Side-chain changes in a minibinder designed against CbiG

The starting design is a helical minibinder of 65 residues, modelled against the cobalamin biosynthesis protein CbiG from Betaproteobacteria. All structures and shifts in binding described here come from computer predictions for each variant, not from measurements.

Target sequence: MAGGQGVVLGIGCDRNTPYATLAQAIDEALARLRASWGDVRAVASIDLKADEVAMQELQRQRGHIIHFYPAAWLAQVPVPNPSETVRKYTGTPSVSEAAALLVAGEVAQALTHAATDDAPAAAGVPQHRTPPGASVPVSPRSVSLPEPAPMSALLIEKHKLRGPDGRNATVSVARAGGMPQTLPETGHPA

Starting binder sequence: MLEYYFKVMAKLGLSIEEIKEFLKRNGVFAYYIARAIRAEYGEDLSDEEVEEIFIEEVEKAKAAQ

Structure prediction before any mutation:
Amino acid sequence: MAGGQGVVLGIGCDRNTPYATLAQAIDEALARLRASWGDVRAVASIDLKADEVAMQELQRQRGHIIHFYPAAWLAQVPVPNPSETVRKYTGTPSVSEAAALLVAGEVAQALTHAATDDAPAAAGVPQHRTPPGASVPVSPRSVSLPEPAPMSALLIEKHKLRGPDGRNATVSVARAGGMPQTLPETGHPA
Amino acid sequence: MLEYYFKVMAKLGLSIEEIKEFLKRNGVFAYYIARAIRAEYGEDLSDEEVEEIFIEEVEKAKAAQ
């Protein structure tokens, strides 16, 4: 089912959630899709959780480097289940759903960049570069929000597991890559 | 966030050749980190220069452990 392009994971957890809770939540979500870690192309979460032991242990155990996004980026991603409670604690109405959609969008961008690299990219500039002469001398516009995948890319909107200590882990799963685009005239096919 | 990723990569214990393979097999991460490196070290860096910086910083982080 998800074996073609694979999947991406957006994850969230309560503060001090054990790795075992996070790992079990992910395993359950993948099992619902009849998928395995071999199908996972990327994992993403909110930057506020980068120091959580569970997140660091996941990176070590699975060899996936988690893409941590700022709350301001996650807040801009349309999601099916926004939460004002989550907004109060994190600054974004969604962590797991928004992170899954953002990193799915990064998969699509990475594929576009690889296709550009087949041309003589060393002689050219990426077509995404920020125009010179902006009033801001640093290039914050060149480190802009990636284009998120549409909500229809979500295969699991939100899978939540409460561990024995009462702490929660949340997992969203999206299709990897640009599969959800169906526009007939865009440069969708590479 | 770059120092975080250099340290996480260092903890994986990969050789230089294994780091190159990791980036090749993890193109999404490679793209993500390349944007971050260009934002910090220079927007005009080539893909080769970006990779060199990433490897050099990971190797420094390994040595600091």
């Amino acid at each position: 089912m998800a074996g073609g392009q694979g999947v991406v994971l957006g994850i969230g957890c309560d503060r001090n959630t054990p790795y075992a809770t996070l790992a079990q939540a992910i395993d359950e979500a993948l099992a619902r899709l009849r998928a395995s870690w071999g199908d996972v192309r990327a994992v993403a979460s909110i930057d506020l959780k980068a120091d959580e032991v569970a997140m660091q242990e996941l990176q070590r155990q699975r060899g996936h480097i988690i893409h941590f996004y700022p709350a301001a980026w996650l807040a801009q991603v349309p999601v099916p289940n926004p939460s004002e409670t989550v907004r109060k604690y994190t600054g974004t109405p969604s962590v797991s759903e928004a992170a899954a959609l953002l990193v799915a969008g990064e998969v699509a961008q990475a594929l576009t960049h690889a296709a550009t690299d087949d041309a003589p990219a060393a002689a050219g500039v990426p077509q995404h570069r920020t125009p010179p002469g902006a009033s801001v001398p640093v290039s914050p516009r060149s480190v802009s929000l990636p284009e998120p995948a549409p909500m229809s890319a979500l295969l699991i909107e939100k899978h939540k597991l409460r561990g024995p200590d009462g702490r929660n882990a949340t997992v969203s799963v999206a299709r990897a890559g640009g599969m959800p685009q169906t526009l007939p005239e865009t440069g969708h096919p590479a | 966030m770059l120092e975080y990723y250099f340290k996480v990569m260092a903890k994986l214990g990969l050789s230089i050749e294994e780091i190159k393979e990791f980036l090749k097999r993890n193109g999404v991460f490679a793209y993500y980190i390349a944007r971050a490196i260009r934002a910090e070290y220079g927007e005009d860096l080539s893909d080769e220069e970006v990779e060199e910086i990433f490897i050099e910083e990971v190797e420094k982080a390994k040595a600091a452990q």

The binder sits across a target loop and the strand that follows it. Its Y5, V8, F22 and F29 gather around the target's I65, while its Y5 and Y32 hydrogen-bond to the neighboring target backbone. The binder's third helix also lies along the target helix from E106 to H113 and reaches a second target loop at V143 and S144. Each trial is compared with the baseline, the best design up to that point.

Trial 1 makes the change R35A in the third helix, where the arginine hydrogen-bonds to the backbone of the target's S144. Predicted binding worsens sharply, and the binder can no longer be placed reliably. Alanine has neither the reach nor the charged tip of arginine, which probably leaves this loop untethered.

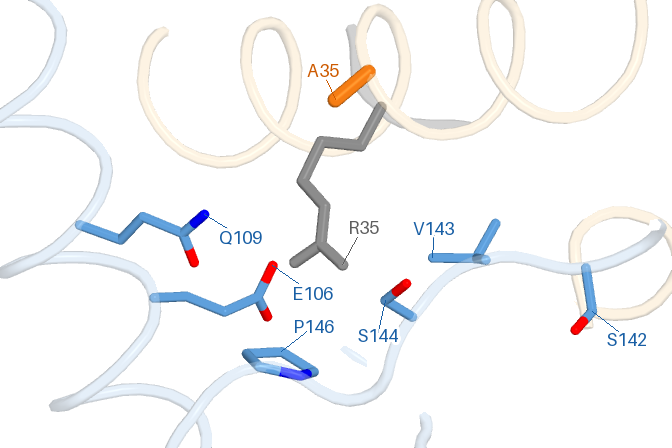
R35A near the target's E106, V143 and S144, with the old side chain gray, the new one orange and target residues blue. Here and below, any dashes link polar atoms that lie close in one sampled model; the text follows the consensus of the predictions, so the two can differ.

Trial 2, Y32R, replaces a tyrosine that rests against the target's H67 and E106 and hydrogen-bonds to its F68 backbone. The variant is predicted to bind much less strongly than the baseline. No dependable complex emerges, suggesting that a flexible, charged chain is a poor substitute for a flat ring here.

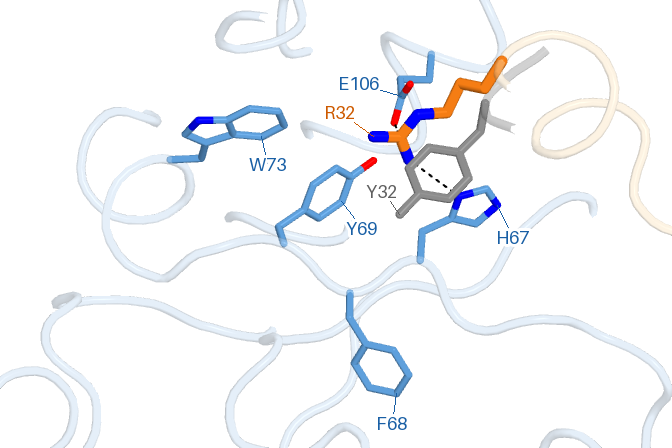
Y32R beside the target's H67, F68, Y69 and E106.

Trial 3, L12S, alters a first-helix leucine that has no lasting contact with the target. The computed association is strongly disfavored relative to the baseline, and the binder's position becomes uncertain. The contacts do not explain this, though a small polar serine may weaken the helix or its packing within the binder.

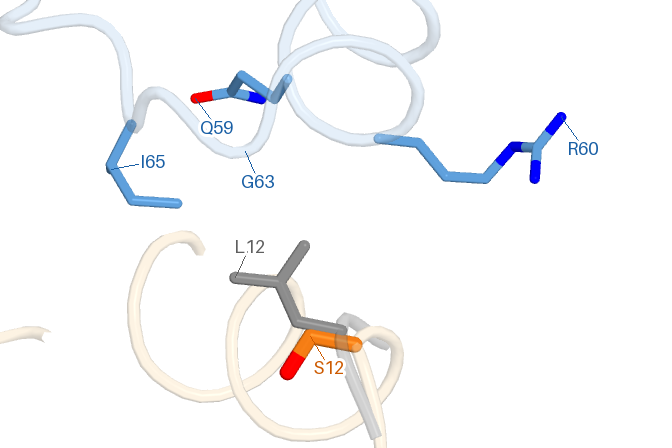
L12S, overlaid on the earlier pose, near the target's Q59, R60, G63 and I65.

Trial 4 combines Y5V+Y31F+R35Y+E43Y. The binder's Y5 meets the target's I65 and the backbone of I66 and F68, its Y31 lies on the target helix, and its R35 bonds to the target's S144; its E43 makes no regular contact. Against the baseline, the variant ranks far lower for predicted binding, with no trustworthy placement. Removing the hydrogen-bonding groups of Y5 and R35 is a plausible cause, but the four effects cannot be separated.

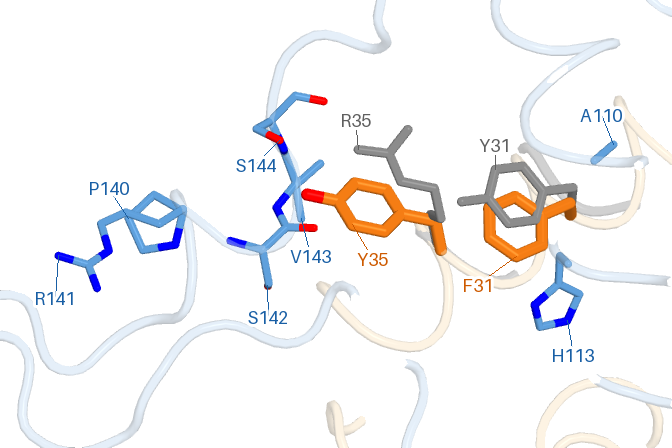
R35Y and Y31F, overlaid on the earlier pose, near the target's A110, H113, V143 and S144.

Trial 5, F22M, exchanges a second-helix ring that leans on the target's I65. With this change, the binder is expected to rank far above the baseline. Methionine touches both G63 and I65 of the target, and the binder shifts: its K11 forms a salt bridge with the target's D51, its Y4 moves from the target's A50 to D47, and its V8 takes over from M1 on the target's F68. A flexible chain may fit this loop better than a rigid, wholly nonpolar ring. F22M is carried forward.

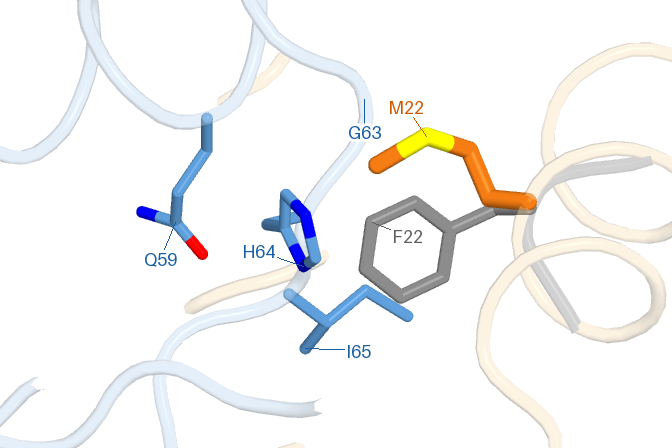
F22M near the target's G63, H64 and I65, with the old binder overlaid on the new pose.

Trial 6 applies V8Q+K11R+M22F+F29Y. In the baseline, these four residues touch, respectively, the target's F68, D51 and R60, G63 and I65, and I65 and H67. The modelled variant looks like a large step backward and finds no convincing position. Undoing F22M is a likely contributor, and polar groups at two nonpolar contacts may add to the cost.

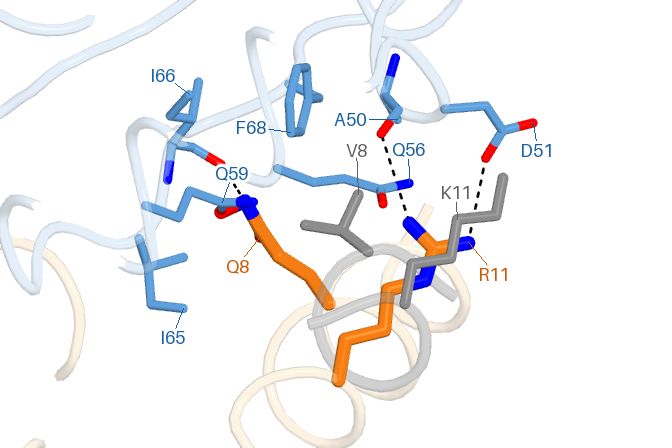
V8Q and K11R near the target's D51, Q56, I65 and F68.

Trial 7 makes V8Q+M22F+Y32R+A39K. Besides the same V8 and M22, it alters the binder's Y32, now resting on the target's E106, and its A39, which grazes the target's V143. Predicted binding falls steeply, leaving no reliable contacts to inspect. Both phenylalanine at 22 and arginine at 32 have fared poorly in single comparisons, so either could contribute.

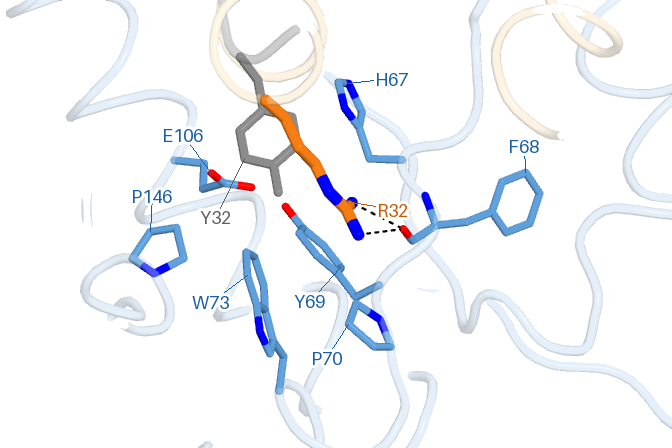
Y32R among the target's H67, Y69, W73 and E106.

Trial 8, K11N, shortens a first-helix lysine that forms a salt bridge with the target's D51 and bonds through its own backbone to the target's R60. The variant is predicted to bind more strongly than the baseline. Asparagine keeps only the backbone bond, while the binder's Y4 regains the target's A50 and its Y31 leaves the target's Q109. These contacts do not clearly explain the gain, but the salt bridge appears dispensable. K11N joins the baseline.

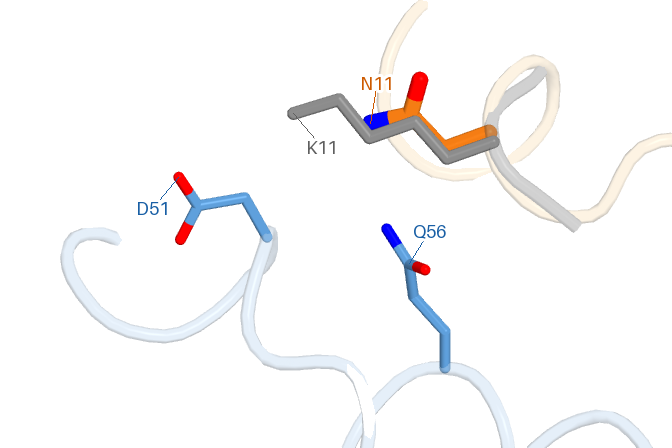
K11N beside the target's D51 and Q56.

Trial 9 introduces L12M+M22Y+N26H+A36L. The binder's L12 now touches the target's Q56, Q59 and R60. Its M22 and N26 sit on the target loop from G63 to I65, the asparagine hydrogen-bonding to the backbone, and its A36 has no regular partner. The computed association is favored over the baseline.

The binder shifts again, and its Y22 takes over the bonds to the target's G63 and I65 backbone as H26 draws back. Its M12 and Y22 both rest on the target's I65, and its L36 reaches the target's V143. Tyrosine may suit this site better than phenylalanine because its hydroxyl can pair with exposed backbone, although no change can be credited alone. All four are carried forward.

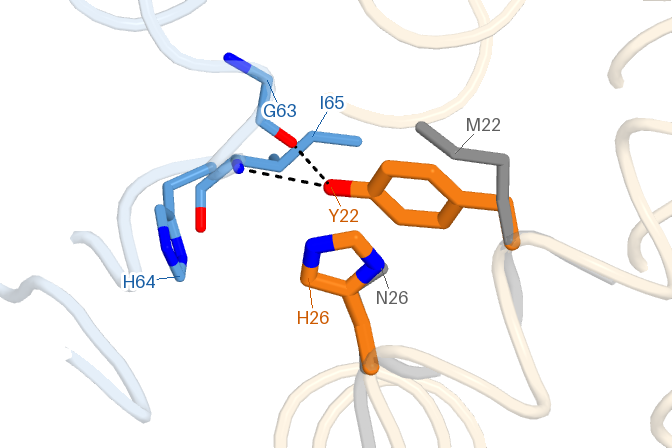
M22Y and N26H near the target's G63, H64 and I65, with the old binder overlaid on the new pose.

Trial 10 tests F29A+Y32R+A39K+E48D. The binder's F29 touches the target's I65, its Y32 the target's H67 to Y69 and E106, and its A39 the target's V143; its E48 has no steady partner. Compared with the baseline, the variant ranks far lower for predicted binding. In a shifted complex, R32 forms a salt bridge with the target's E106, but A29 only brushes the target's H67 and K39 has no lasting contact. The new charge pair probably cannot repay the loss of two rings.

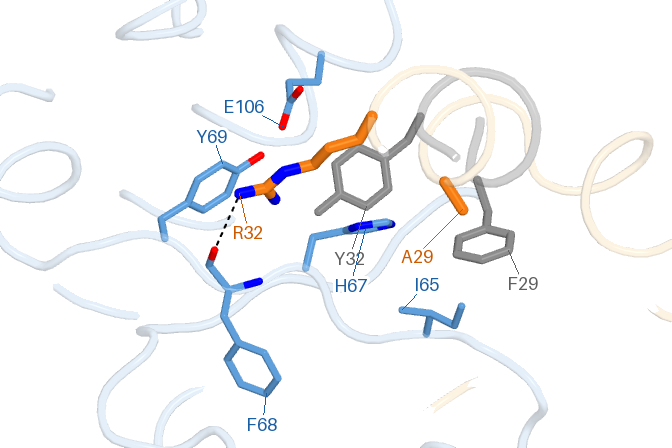
Y32R and F29A near the target's I65, H67, F68 and E106.

Trial 11 combines H26F+Y32F+L36R+D44P. Along with Y32, it alters the binder's H26, which skims the target's G63 and H64, its L36 on the target's V143, and its unengaged loop residue D44. The variant is expected to rank alongside the baseline, which is retained. F32 keeps the target's H67 and E106 but loses Y69 and the backbone bond. F26 rests on the target's H64, and R36 pairs with the target's E106 while still touching V143. The ring at 32 may matter more than its hydroxyl, though the other changes could mask a loss.

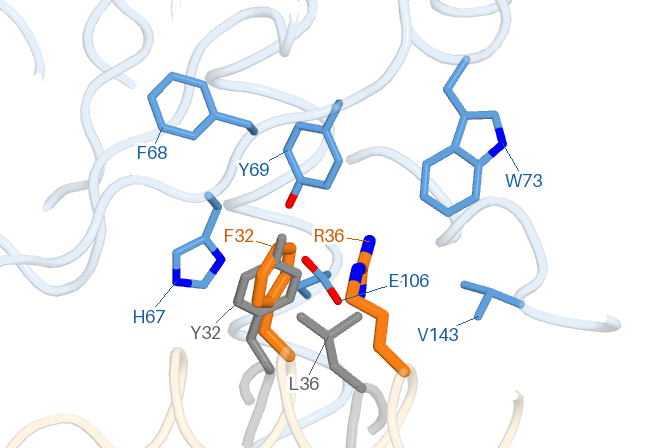
Y32F and L36R near the target's H67, F68, E106 and V143.

Trial 12 applies Y32R alone to the current baseline, where the tyrosine touches the target's H67, Y69 and E106 and bonds to its F68 backbone. In the prediction, this looks like a major setback. Arginine forms a salt bridge with the target's E106 but abandons the strand, and the binder's M1 and Y4 lose the target's F68 and A50, respectively. Spanning strand and helix with a ring seems worth more than matching one charge.

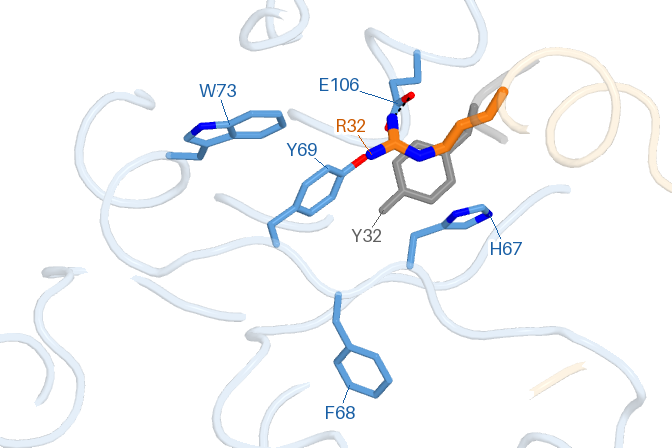
Y32R with the target's H67, F68, Y69, W73 and E106.

Trial 13 makes M1Q+A10S+Y22F+A39K. The binder's M1 and A39 touch the target's F68 and V143, its Y22 bonds to the target's G63 and I65 backbone, and its A10 has no regular contact. Predicted binding deteriorates greatly, and no credible arrangement results. Losing the Y22 hydroxyl would fit the earlier showing of phenylalanine here, but three other changes accompany it.

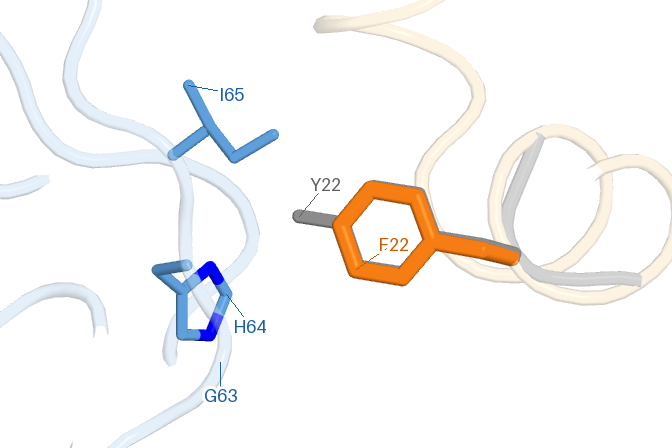
Y22F, overlaid on the earlier pose, beside the target's G63, H64 and I65.

Trial 14 introduces Y22Q+F29W+Y31W+R35G. The binder's Y22 and F29 flank the target's I65, its Y31 lies on the target's Q109, A110 and H113, and its R35 now links the target's E106 and S144. The variant is predicted to bind far more weakly than the baseline and cannot be positioned with confidence. The tryptophans may crowd their sites, while glycine removes a salt bridge and tends to loosen a helix.

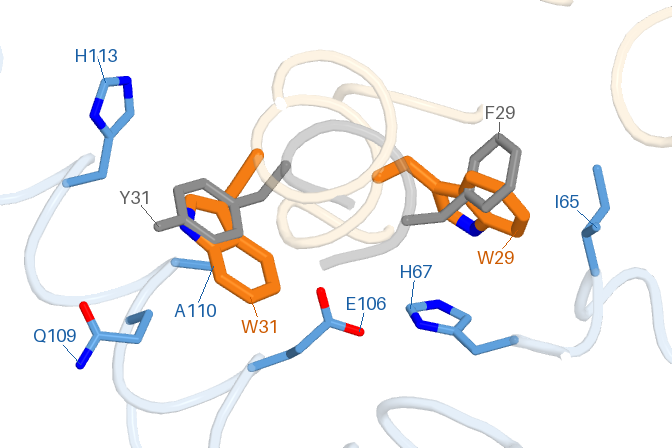
Y31W and F29W, overlaid on the earlier pose, near the target's I65, H67, A110 and H113.

Trial 15, D44G, removes a binder loop side chain with no persistent target contact. The computed association is on par with the baseline, and the change is not kept. Glycine also stays clear of the target, and only minor contacts shift elsewhere, so this position probably contributes little to recognition.

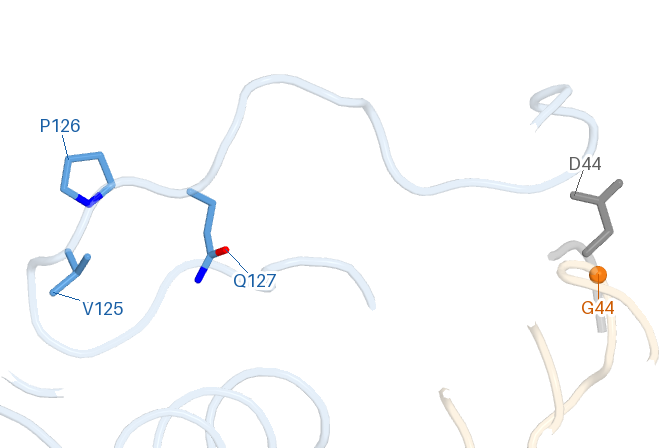
D44G with the target's V125, P126 and Q127.

Trial 16, R35K, replaces the arginine that pairs with the target's E106 and hydrogen-bonds to its S144. Set against the baseline, the variant ranks about equally for predicted binding. Lysine preserves the salt bridge without the bonds to S144. Taken with R35A, this suggests that a long, positive side chain matters more than those particular bonds. The baseline keeps arginine.

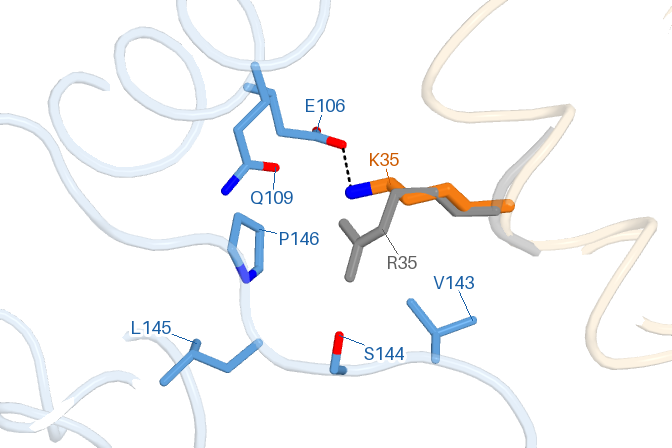
R35K near the target's E106, V143 and S144.

Trial 17, M9V, alters a first-helix methionine in glancing contact with the target's I65. The binder is expected to rank level with the baseline, which stands. Valine makes similarly faint contact, while the binder's M12 slips off the target's I65. Position 9 seems peripheral enough to accept a smaller nonpolar residue.

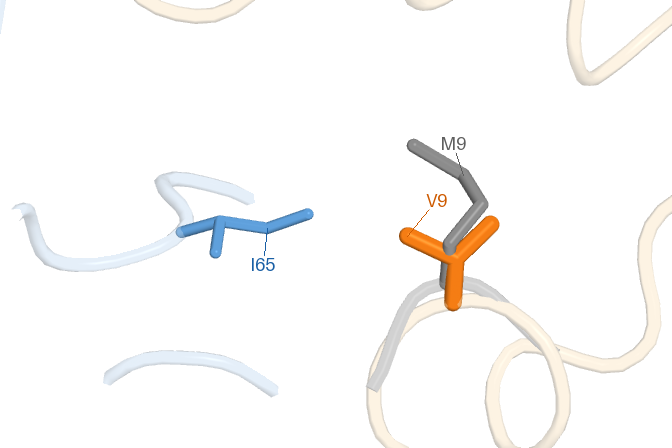
M9V beside the target's I65.

Trial 18 combines M1N+V28Y+Y32Q+R35K. The binder's M1 touches the target's F68, its V28 nestles among the target's A42, E106 and V107, and its Y32 and R35 link the target's E106 to the strand and the S144 loop. The modelled variant looks like a long step backward, with no secure placement. Since R35K alone is tolerated, suspicion falls on the other changes, particularly crowding at 28 and the missing ring at 32.

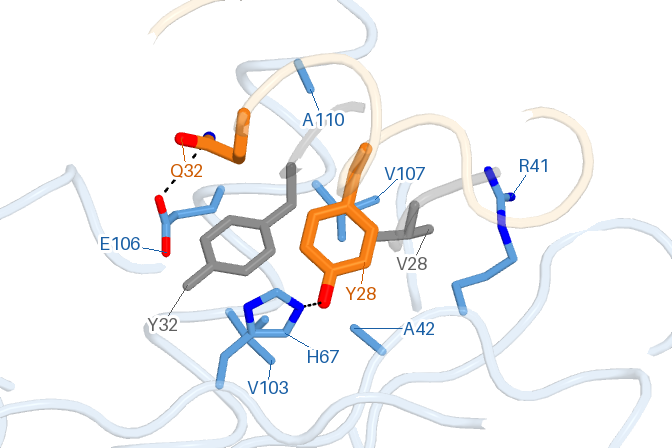
V28Y and Y32Q near the target's A42, H67, E106 and V107.

The best design overall is the one from trial 9, which differs from the start by K11N+L12M+F22Y+N26H+A36L. It ranks far above the start for predicted binding, and its interface is modelled with confidence.

Final binder sequence: MLEYYFKVMANMGLSIEEIKEYLKRHGVFAYYIARLIRAEYGEDLSDEEVEEIFIEEVEKAKAAQ

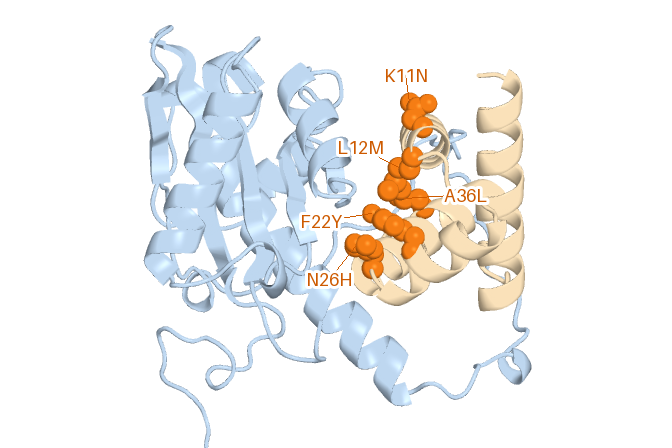
The whole final complex, with the target pale blue, the binder pale orange and side chains that differ from the start as orange spheres.

The predictions favor a binder that surrounds the target's I65 with nonpolar surface, here from Y5, V8, M12, Y22 and F29, and offers hydrogen bonds to exposed target backbone, here from tyrosines at 4, 5, 22 and 32. At binder position 22, they favor methionine, or tyrosine with its accompanying changes, over phenylalanine. Along the third helix, they favor an aromatic ring at 32 and arginine or lysine at 35 near the target's E106. A compact residue at 28, tyrosine at 31 and contact with the target's V143 from 36 and 39 complete the interface, though none is tested alone.

Binder positions 9 and 44 appear tolerant, and position 11 needs no salt bridge. The predictions argue against serine at 12, alanine at 35 and, most consistently, arginine in place of the ring at 32, even when it finds an opposite charge on the target.